# What a DUF3630 Protein Asks of a Nanobody, Mutation by Mutation

The target is a DUF3630 family protein from Colwelliaceae, possibly just one domain of it: MNQAILFNDDFQYIDAQSCWCFTGMLSGARITIYIQAPKRDITDALKFELEELIEDYLEDEEPDEDNIIRLTI

The starting binder is a nanobody, numbered straight along its chain: EVQLLESGGGLVQAGDSLRLSCAASGRTRSIVAMGWFRQAPGKEREFVAAITVIFGTTYYADSVKGRFTISRDNAKNTVYLQMNSLKPEDTAIYYCAAKTPHNNGDPRRPEDLDYWGQGTQVTVSS

Backbone model:
């Protein structure tokens, strides 16, 4: 089974919830990711860091029953 | 698993400076924050300083603010605590600790840290 997530490059910051939101495809399912963190300008470096965090998380963890990952960093 | 190893402790005089290091090894990509706590004899472990990995946010206990500086070297998975203007009341065992992303707690609270080092003694004489 391929464990690699394919990110959709749809990063956005949701001010009302103080979180980053983006999505990816894992084994045919869309996964939604919320990361509680400070707001910053979206850069390639930031995107890369957040994507690596999620790839690392998925090595030992799974999305919840609604295909959502919620982290505070 | 993550292992944390503190170094740099020792015996110094009041007013001196000291730099602590904490090297992380193992599954270090899972670490989202690292910090320092200390425990003096007969007292409970207390927060000293913390830094978040991706955003670089720093936190300090009021008792050390302006005297201590936390910094991080991502390439070496190492955090440093530069301790200036040391006082006898800074005498304690200093512990490094790390938080992972599935623990949504506050890196300033000891119960919200997932990994701990074994500690390094800092003694400040008058």

The site combines several surfaces. Target helices offer greasy Leu46, Leu53 and Tyr57 beside acidic Glu49, Asp56, Glu59 and Asp60. Nearby lie a loop with Ala37, Pro38 and Arg40, and a strand running through Arg70, Leu71 and Thr72 to Ile73.

The nanobody meets it with three loops. In CDR1, Arg27 forms a salt bridge with target Asp60, while Arg29 and Val32 rest on Asp56 and Ile73. In CDR2, Ile54 and Phe55 cover greasy surface. In CDR3, the Lys99 and Asn104 side chains hydrogen-bond to the backbone of Thr72.

Everything here, structures and outcomes alike, is computed; nothing has been measured in the lab. Each step mutates the template, meaning the best design so far.

## Pro101 to Leu, His102 to Arg

In CDR3, binder Pro101 lies against target Leu53, Tyr57 and Leu71, and His102 sits loosely near Tyr57, Glu61 and Leu71. With both mutations in place, is predicted binding to the target going down?

No, it goes up instead, and this design becomes the template. Leu101 covers Leu53, Asp56 and Tyr57, while Arg102 rests on Glu61. A positive charge beside that acid probably helps, though the two mutations are not separated. Phe55 also reaches Trp20.

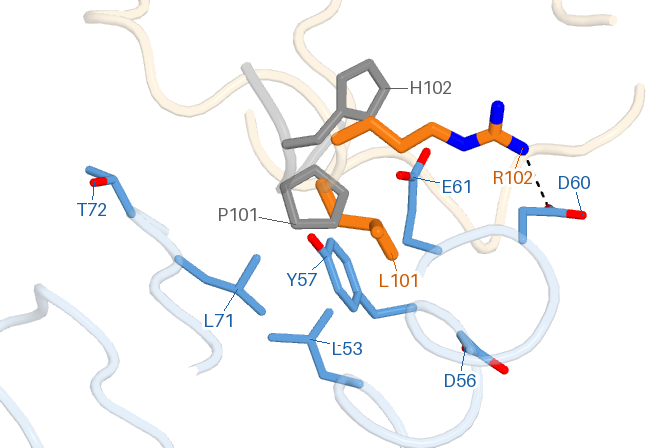
Pro101 to Leu and His102 to Arg near target Leu53, Tyr57 and Glu61, with the old side chains gray, the new ones orange and the target's residues blue. Here and below, any dashes link polar atoms that lie close in one sampled model; only those that persist from model to model count as bonds in the text.

## Val32 to Ile, Phe55 to Trp, Thr57 to Leu

Val32 touches target Ile73. Phe55 is buried among Trp20, Ala37, Pro38, Arg40, Leu46, Leu50 and Ile73, and its backbone hydrogen-bonds to Arg40. Thr57 only grazes Pro38. Is this trio likely to be harmful to binding?

Yes, likely very harmful, so the template stays. The model finds no dependable arrangement, leaving no new contacts to read. Trp may be too large for Phe55's enclosed spot, but the trio cannot be untangled.

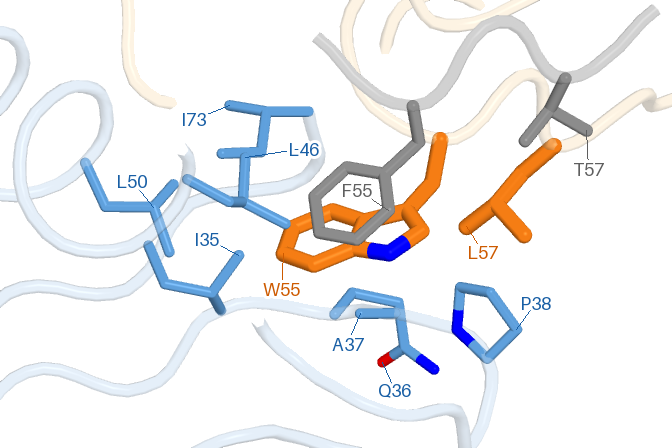
Phe55 to Trp and Thr57 to Leu near target Ala37, Pro38, Leu46 and Ile73.

## Leu101 to Phe, Gly105 to Arg

Leu101 lies on target Leu53, Asp56 and Tyr57, and Gly105 makes slight contact with Thr72. Is the double variant a weaker or stronger partner for the target?

Much weaker, it appears from the prediction, and the template is kept. The placement of the binder becomes unreliable. Arg105 puts a long, charged side chain where there was none, which may be the costlier change, but neither mutation is tested alone.

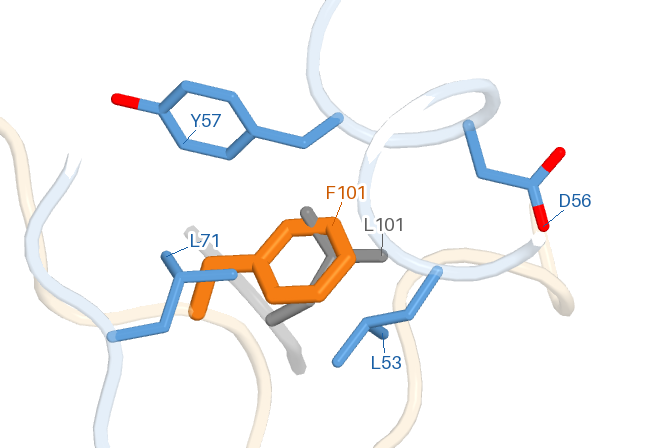
Leu101 to Phe near target Leu53, Asp56, Tyr57 and Leu71.

## Arg102 to Lys, Asn104 to Met

Arg102 rests on target Glu61. The Asn104 side chain hydrogen-bonds to the backbone of Arg70 and Thr72 and also touches Leu71. True or false: this variant would outperform the template in binding the target.

False, it is predicted to underperform badly, and the template stands. No trustworthy complex emerges. Lys keeps the positive charge, whereas Met cannot replace Asn's side-chain hydrogen bonds; that loss is a plausible cause, not an isolated one.

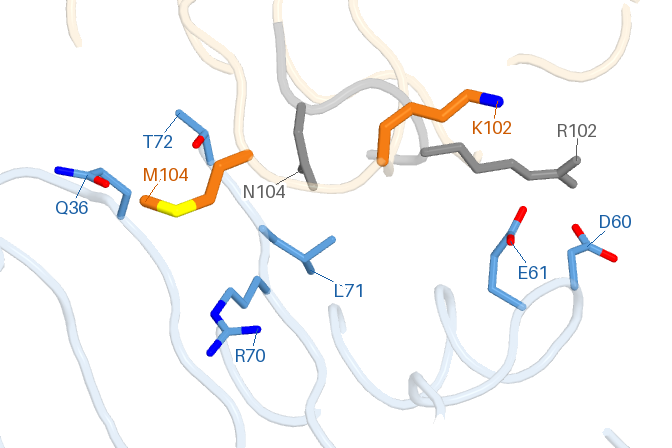
Asn104 to Met and Arg102 to Lys near target Glu61, Arg70, Leu71 and Thr72.

## Arg27 to Asn, Arg29 to Tyr, Val32 to Leu

These are all CDR1 positions. Arg27 and Arg29 form salt bridges with target Asp60 and Asp56, and Val32 touches Ile73. Is predicted binding better after the three mutations, or not?

Not. It's far worse, and the template is unchanged. The modelled binder loses its settled position. Removing both positive charges facing the acidic helix probably hurts, though Leu32 may contribute too.

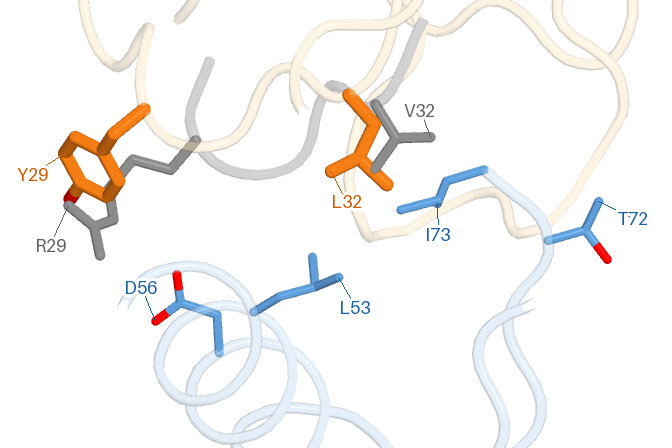
Val32 to Leu and Arg29 to Tyr near target Asp56, Thr72 and Ile73.

## Lys99 to Arg, Leu101 to Ser, Arg102 to Phe

The Lys99 side chain hydrogen-bonds to the backbone of target Thr72. Leu101 covers Leu53, Asp56 and Tyr57, and Arg102 rests on Glu61. After these mutations, is predicted binding going down?

Yes, it goes down, and by a lot, so the template carries on. The complex cannot be placed with confidence. Ser101 is small and polar, and likely gives up greasy cover over Leu53 and Tyr57. The other two mutations may share the blame.

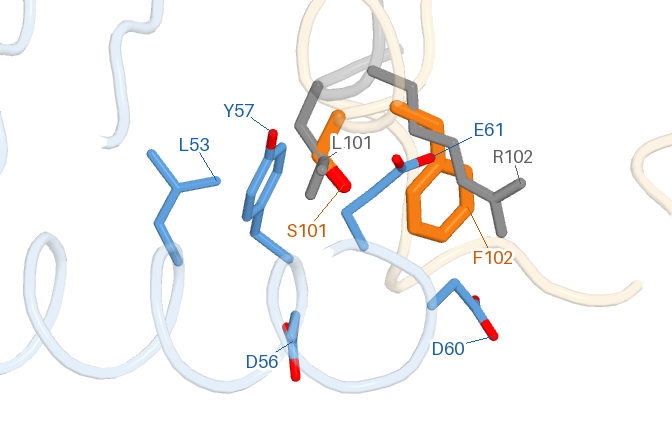
Arg102 to Phe and Leu101 to Ser near target Leu53, Tyr57, Asp60 and Glu61.

## Arg29 to Thr, Ile54 to Pro, Phe55 to Leu

Arg29 pairs with target Asp56. Ile54 lies on Glu49, Leu53 and Ile73, beside Phe55 in its pocket of Trp20, Ala37, Pro38, Arg40, Leu46, Leu50 and Ile73. Is this combination likely to be harmful to binding?

Yes, the prediction is strongly harmful, and the template remains. Again there is no reliable pose to inspect. Leu55 is greasy but lacks an aromatic ring, one possible cost among three changes made together.

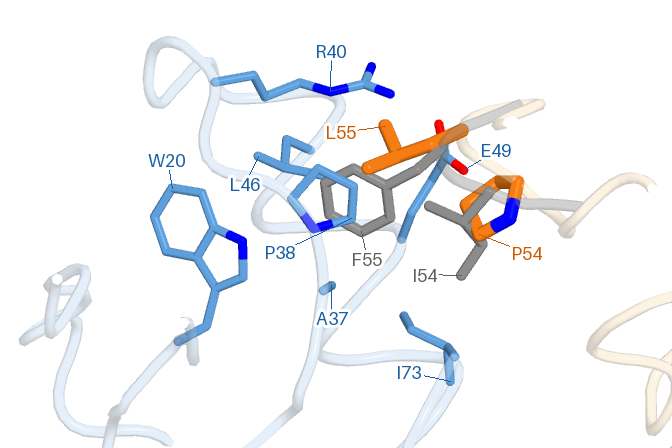
Phe55 to Leu and Ile54 to Pro, laid onto the earlier design's pose, near target Trp20, Pro38, Leu46, Glu49 and Ile73.

## Phe55 to Tyr, Asn104 to His

Phe55 fills the same pocket, its backbone bonded to target Arg40. The Asn104 side chain holds the backbone of Arg70 and Thr72. Is this variant a weaker or stronger partner?

Weaker, it appears from the model, so the template is kept. This time the contacts are readable. Tyr55 hydrogen-bonds to Trp20 and to the backbone of Pro38, but no longer covers Leu46 or Leu50. His104 keeps its bond to Arg70 and loses the one to Thr72. That lost bond may explain the drop, though the pair is not separated.

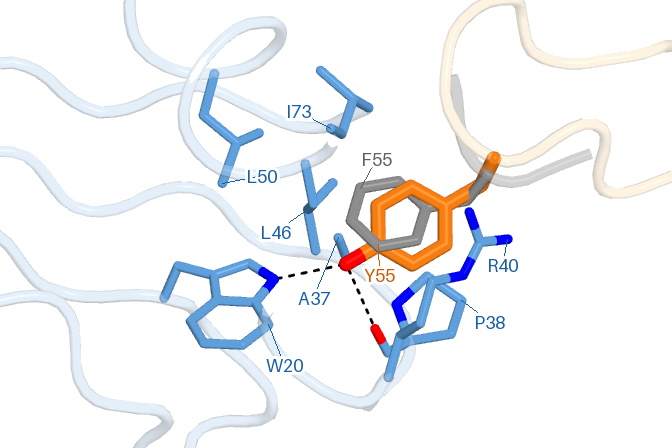
Phe55 to Tyr near target Trp20, Pro38, Arg40, Leu46 and Leu50.

## Phe55 to Met

Here the Phe55 pocket is tested alone: target Trp20, Ala37, Pro38, Arg40, Leu46, Leu50 and Ile73 surround the ring. True or false: the Met variant would outperform the template.

False, it is predicted to underperform by a wide margin, and the template holds. The model gives no dependable complex. Met is greasy but not aromatic, so greasiness alone is probably not enough here.

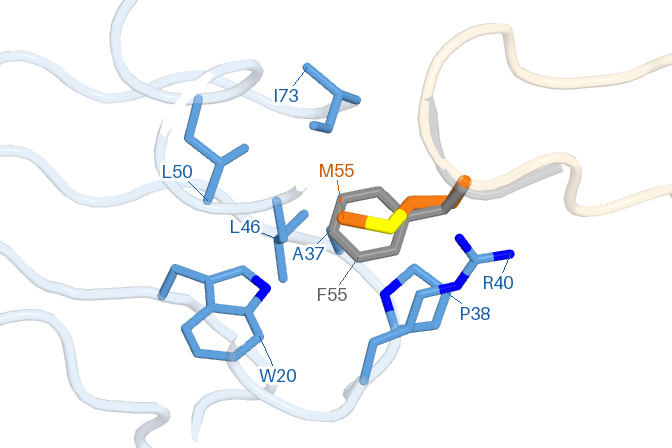
Phe55 to Met near target Trp20, Pro38, Leu46, Leu50 and Ile73.

## Thr57 to Met

Thr57, late in CDR2, just brushes target Pro38. Is predicted binding better after Met takes its place, or not?

Not. It's worse, and the template stays put. Met57 does rest on Pro38, but Ile54 loses Glu49 and Phe55 loses Trp20. The larger side chain may disturb its better-placed neighbors.

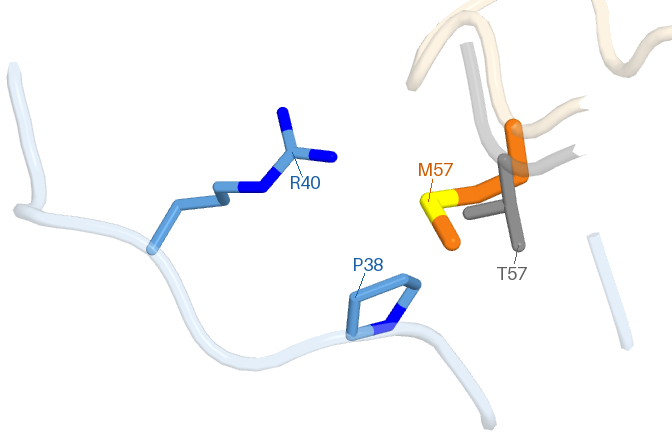
Thr57 to Met near target Pro38 and Arg40.

## Phe55 to Asp

The same Phe55, enclosed mostly by greasy target residues, now gives way to a small acid. After this mutation, is predicted binding going down?

Yes, it goes down sharply, and the template is retained. No stable placement is found. A negative charge likely fares poorly where Leu46, Leu50 and Ile73 previously met a ring.

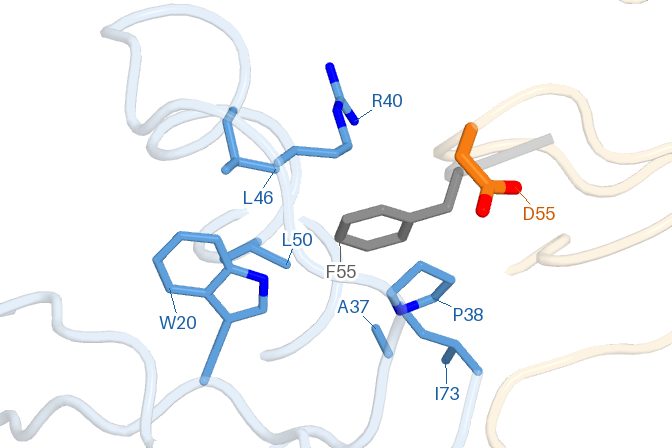
Phe55 to Asp near target Trp20, Ala37, Leu46, Leu50 and Ile73.

## Arg27 to His, Phe55 to Met

Arg27 forms a salt bridge with target Asp60, and Phe55 occupies its usual pocket. Is changing both likely to be harmful to binding?

Yes, likely harmful, and the template stays. Met55 still meets Ala37, Arg40, Leu46 and Ile73, with a backbone-to-backbone hydrogen bond to Ile73, but it misses Trp20, Pro38 and Leu50. His27 finds no lasting partner, and Thr57 moves onto Pro38. The thinner cover around Met55 fits the drop; why this pair fares less badly than Met55 alone is not clear from the contacts.

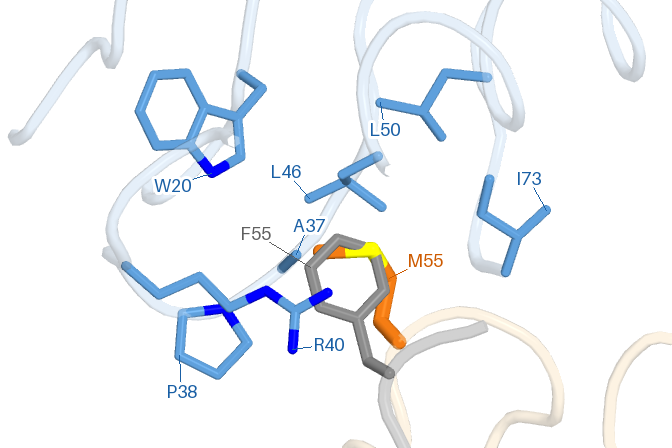
Phe55 to Met, from the double variant with Arg27 to His, near target Trp20, Arg40, Leu46 and Ile73.

## Val32 to Gly, Thr57 to Ser, Asn103 to Glu

Val32 touches target Ile73, while Thr57 and Asn103 sit loosely near Pro38 and Thr72. Is the triple variant a weaker or stronger partner for the target?

Much weaker, it appears in the prediction, so the template is unchanged. Its pose cannot be trusted. Gly32 has no side chain to cover Ile73, a likely loss, but three mutations blur the cause.

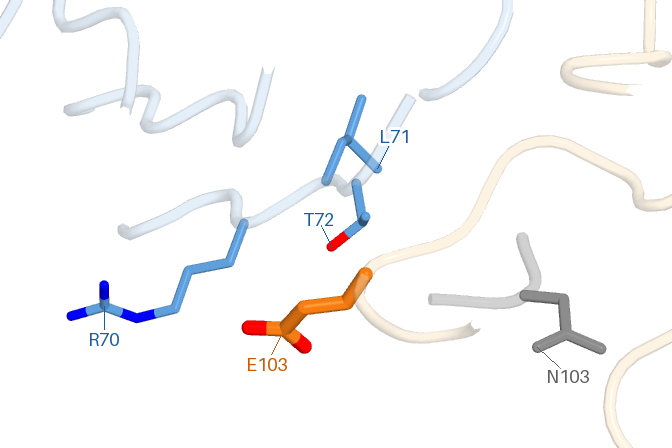
Asn103 to Glu, laid onto the earlier design's pose, near target Arg70, Leu71 and Thr72.

## Val32 to Ile, Arg102 to Tyr

Val32 touches target Ile73, and Arg102 rests on Glu61. True or false: this variant would outperform the template.

False, the two are predicted to tie, and the template is kept. Ile32 still covers Ile73. Tyr102 lies along Tyr57, Asp60 and Glu61 and hydrogen-bonds to Asp60. Its ring and polar group may make up for the lost positive charge.

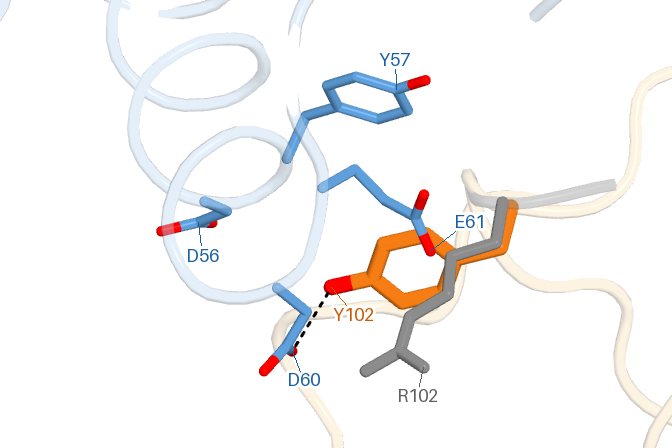
Arg102 to Tyr near target Asp56, Tyr57, Asp60 and Glu61.

## Arg102 to Thr, Asn104 to Tyr, Gly105 to Phe

Arg102 rests on target Glu61, the Asn104 side chain bonds to the backbone of Arg70 and Thr72, and Gly105 hardly meets Thr72. Is predicted binding better after this trio, or not?

Not. It's far worse, and the template survives. The model cannot settle the binder on the site. Phe105 adds much bulk where there was no side chain, a possible cause alongside the other two changes.

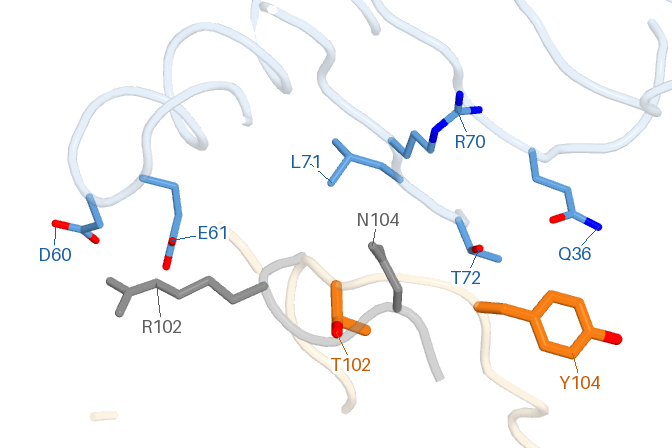
Asn104 to Tyr and Arg102 to Thr near target Glu61, Arg70, Leu71 and Thr72.

## Gly105 to Ser

Gly105 has only slight contact with target Thr72. With this single mutation, is predicted binding going down?

No, it goes up instead, and the Ser105 design becomes the template. The whole pose shifts. Thr52 now meets Thr72 and its side chain hydrogen-bonds to the backbone of Ile73, while Phe55 reaches Ile35. In exchange, Arg27 and Arg29 lose their salt bridges and Ile54 leaves Glu49. Ser105 itself only skims Arg70 and Thr72, so the contacts do not fully explain the gain.

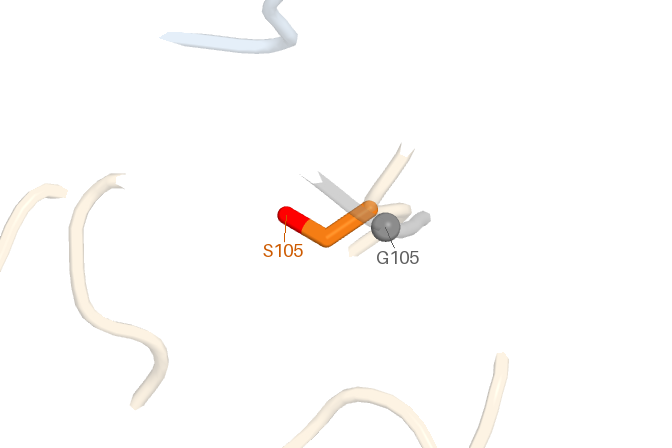
Gly105 to Ser, with the old binder laid onto the new pose and no target residue close enough to be drawn.

## Phe55 to Tyr, Tyr59 to Glu, Ser105 to His

In the shifted pose, Phe55 meets target Ile35, Ala37, Arg40, Leu46, Leu50 and Ile73, Tyr59 lies on Thr72, and Ser105 skims Arg70 and Thr72. Is this trio likely to be harmful to binding?

Yes, the prediction is very harmful, and the template stays. Tyr55 bonds to Trp20 and to the backbone of Pro38, and the binder's arginines return to the acidic helix. But Thr52 loses Thr72 and Ile73, and neither the binder's Glu59 nor His105 finds steady contact. Adding an acid to a binder facing so acidic a target may be part of the cost.

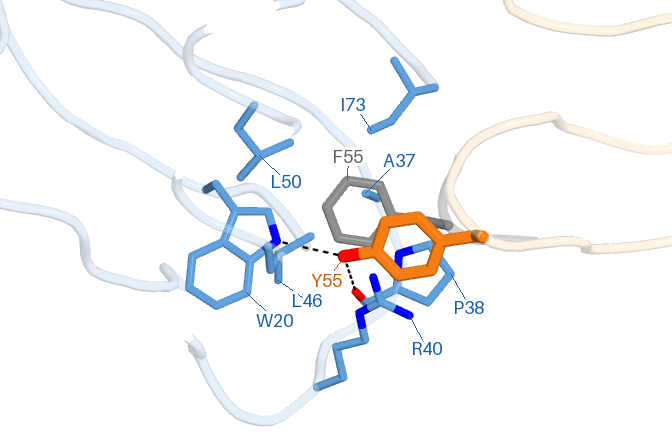
Phe55 to Tyr, from the triple variant, near target Trp20, Pro38, Arg40 and Ile73.

## Phe55 to Tyr, Leu101 to Trp, Asn103 to Pro

Phe55 is placed as before, and Leu101 covers target Leu53, Tyr57 and Leu71. Asn103 lies on Ile69; its side chain bonds to the backbone of Ile68 and Arg70, and its own backbone bonds to Tyr57. Is this variant a weaker or stronger partner?

Stronger, it appears from the model, and it becomes the template. Tyr55 hydrogen-bonds to Trp20 and to the backbone of Pro38, while covering Ala37, Arg40 and Leu46. Trp101 spans Leu53, Asp56, Tyr57 and Leu71, with a backbone-to-backbone bond to Thr72. Pro103 rests on Arg70 but gives up Asn's hydrogen bonds. The pose shifts again: Arg27 and Arg29 regain salt bridges with Asp60, and Thr52 loses Thr72 and Ile73. Trp's broad aromatic surface may outweigh the losses, though no mutation here is isolated.

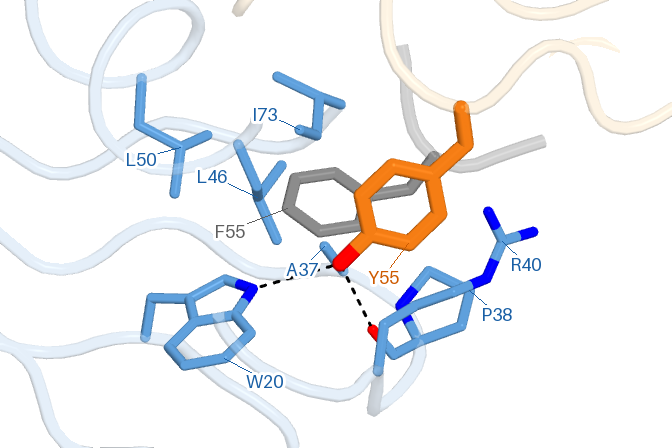
Phe55 to Tyr, from the triple variant, near target Trp20, Pro38, Arg40 and Leu46.

## The best design

That last variant is the overall best, predicted to bind far better than the starting nanobody. It carries Tyr55, Trp101, Arg102, Pro103 and Ser105: EVQLLESGGGLVQAGDSLRLSCAASGRTRSIVAMGWFRQAPGKEREFVAAITVIYGTTYYADSVKGRFTISRDNAKNTVYLQMNSLKPEDTAIYYCAAKTWRPNSDPRRPEDLDYWGQGTQVTVSS

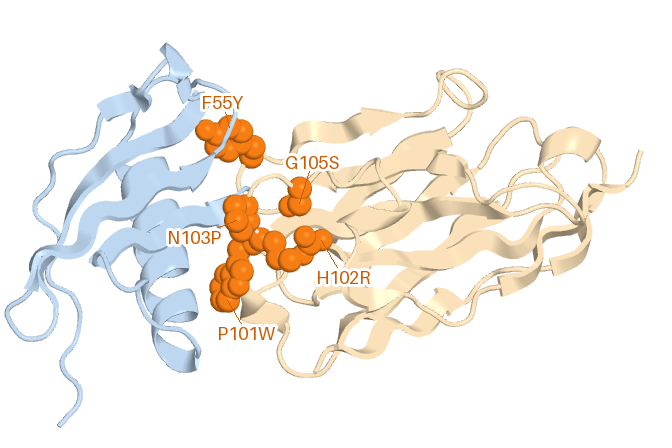
The whole final complex, with the target pale blue, the binder pale orange and the side chains that differ from the start shown as orange spheres.

## What this target wants from a binder

The predictions favor an aromatic residue at binder position 55, in the pocket by Trp20, Pro38 and Leu46. Met and Asp each fail there alone. Tyr appears in both losing and winning combinations, so its value depends on its company.

Position 101 favors broad greasy cover over Leu53 and Tyr57: Leu and Trp both arrive in improved designs, while Ser and Phe appear only in failed groups. Facing the acidic helix, positive charge at 27 and 29 looks worth keeping, although one improvement came while those salt bridges were absent. At 102, Arg suits the acidic surroundings, and Tyr seems able to stand in.

Along the strand, Lys99 and Asn104 are best left alone, since every group that changes them loses. Position 105 favors small Ser; Arg, Phe and His there occur only in losing groups. A modest greasy residue at 32, Val or perhaps Ile, suits Ile73, and Thr57 is better not enlarged to Met. Above all, the predictions advise against putting an acid into the greasy pocket, and urge caution about adding one elsewhere on the binding face.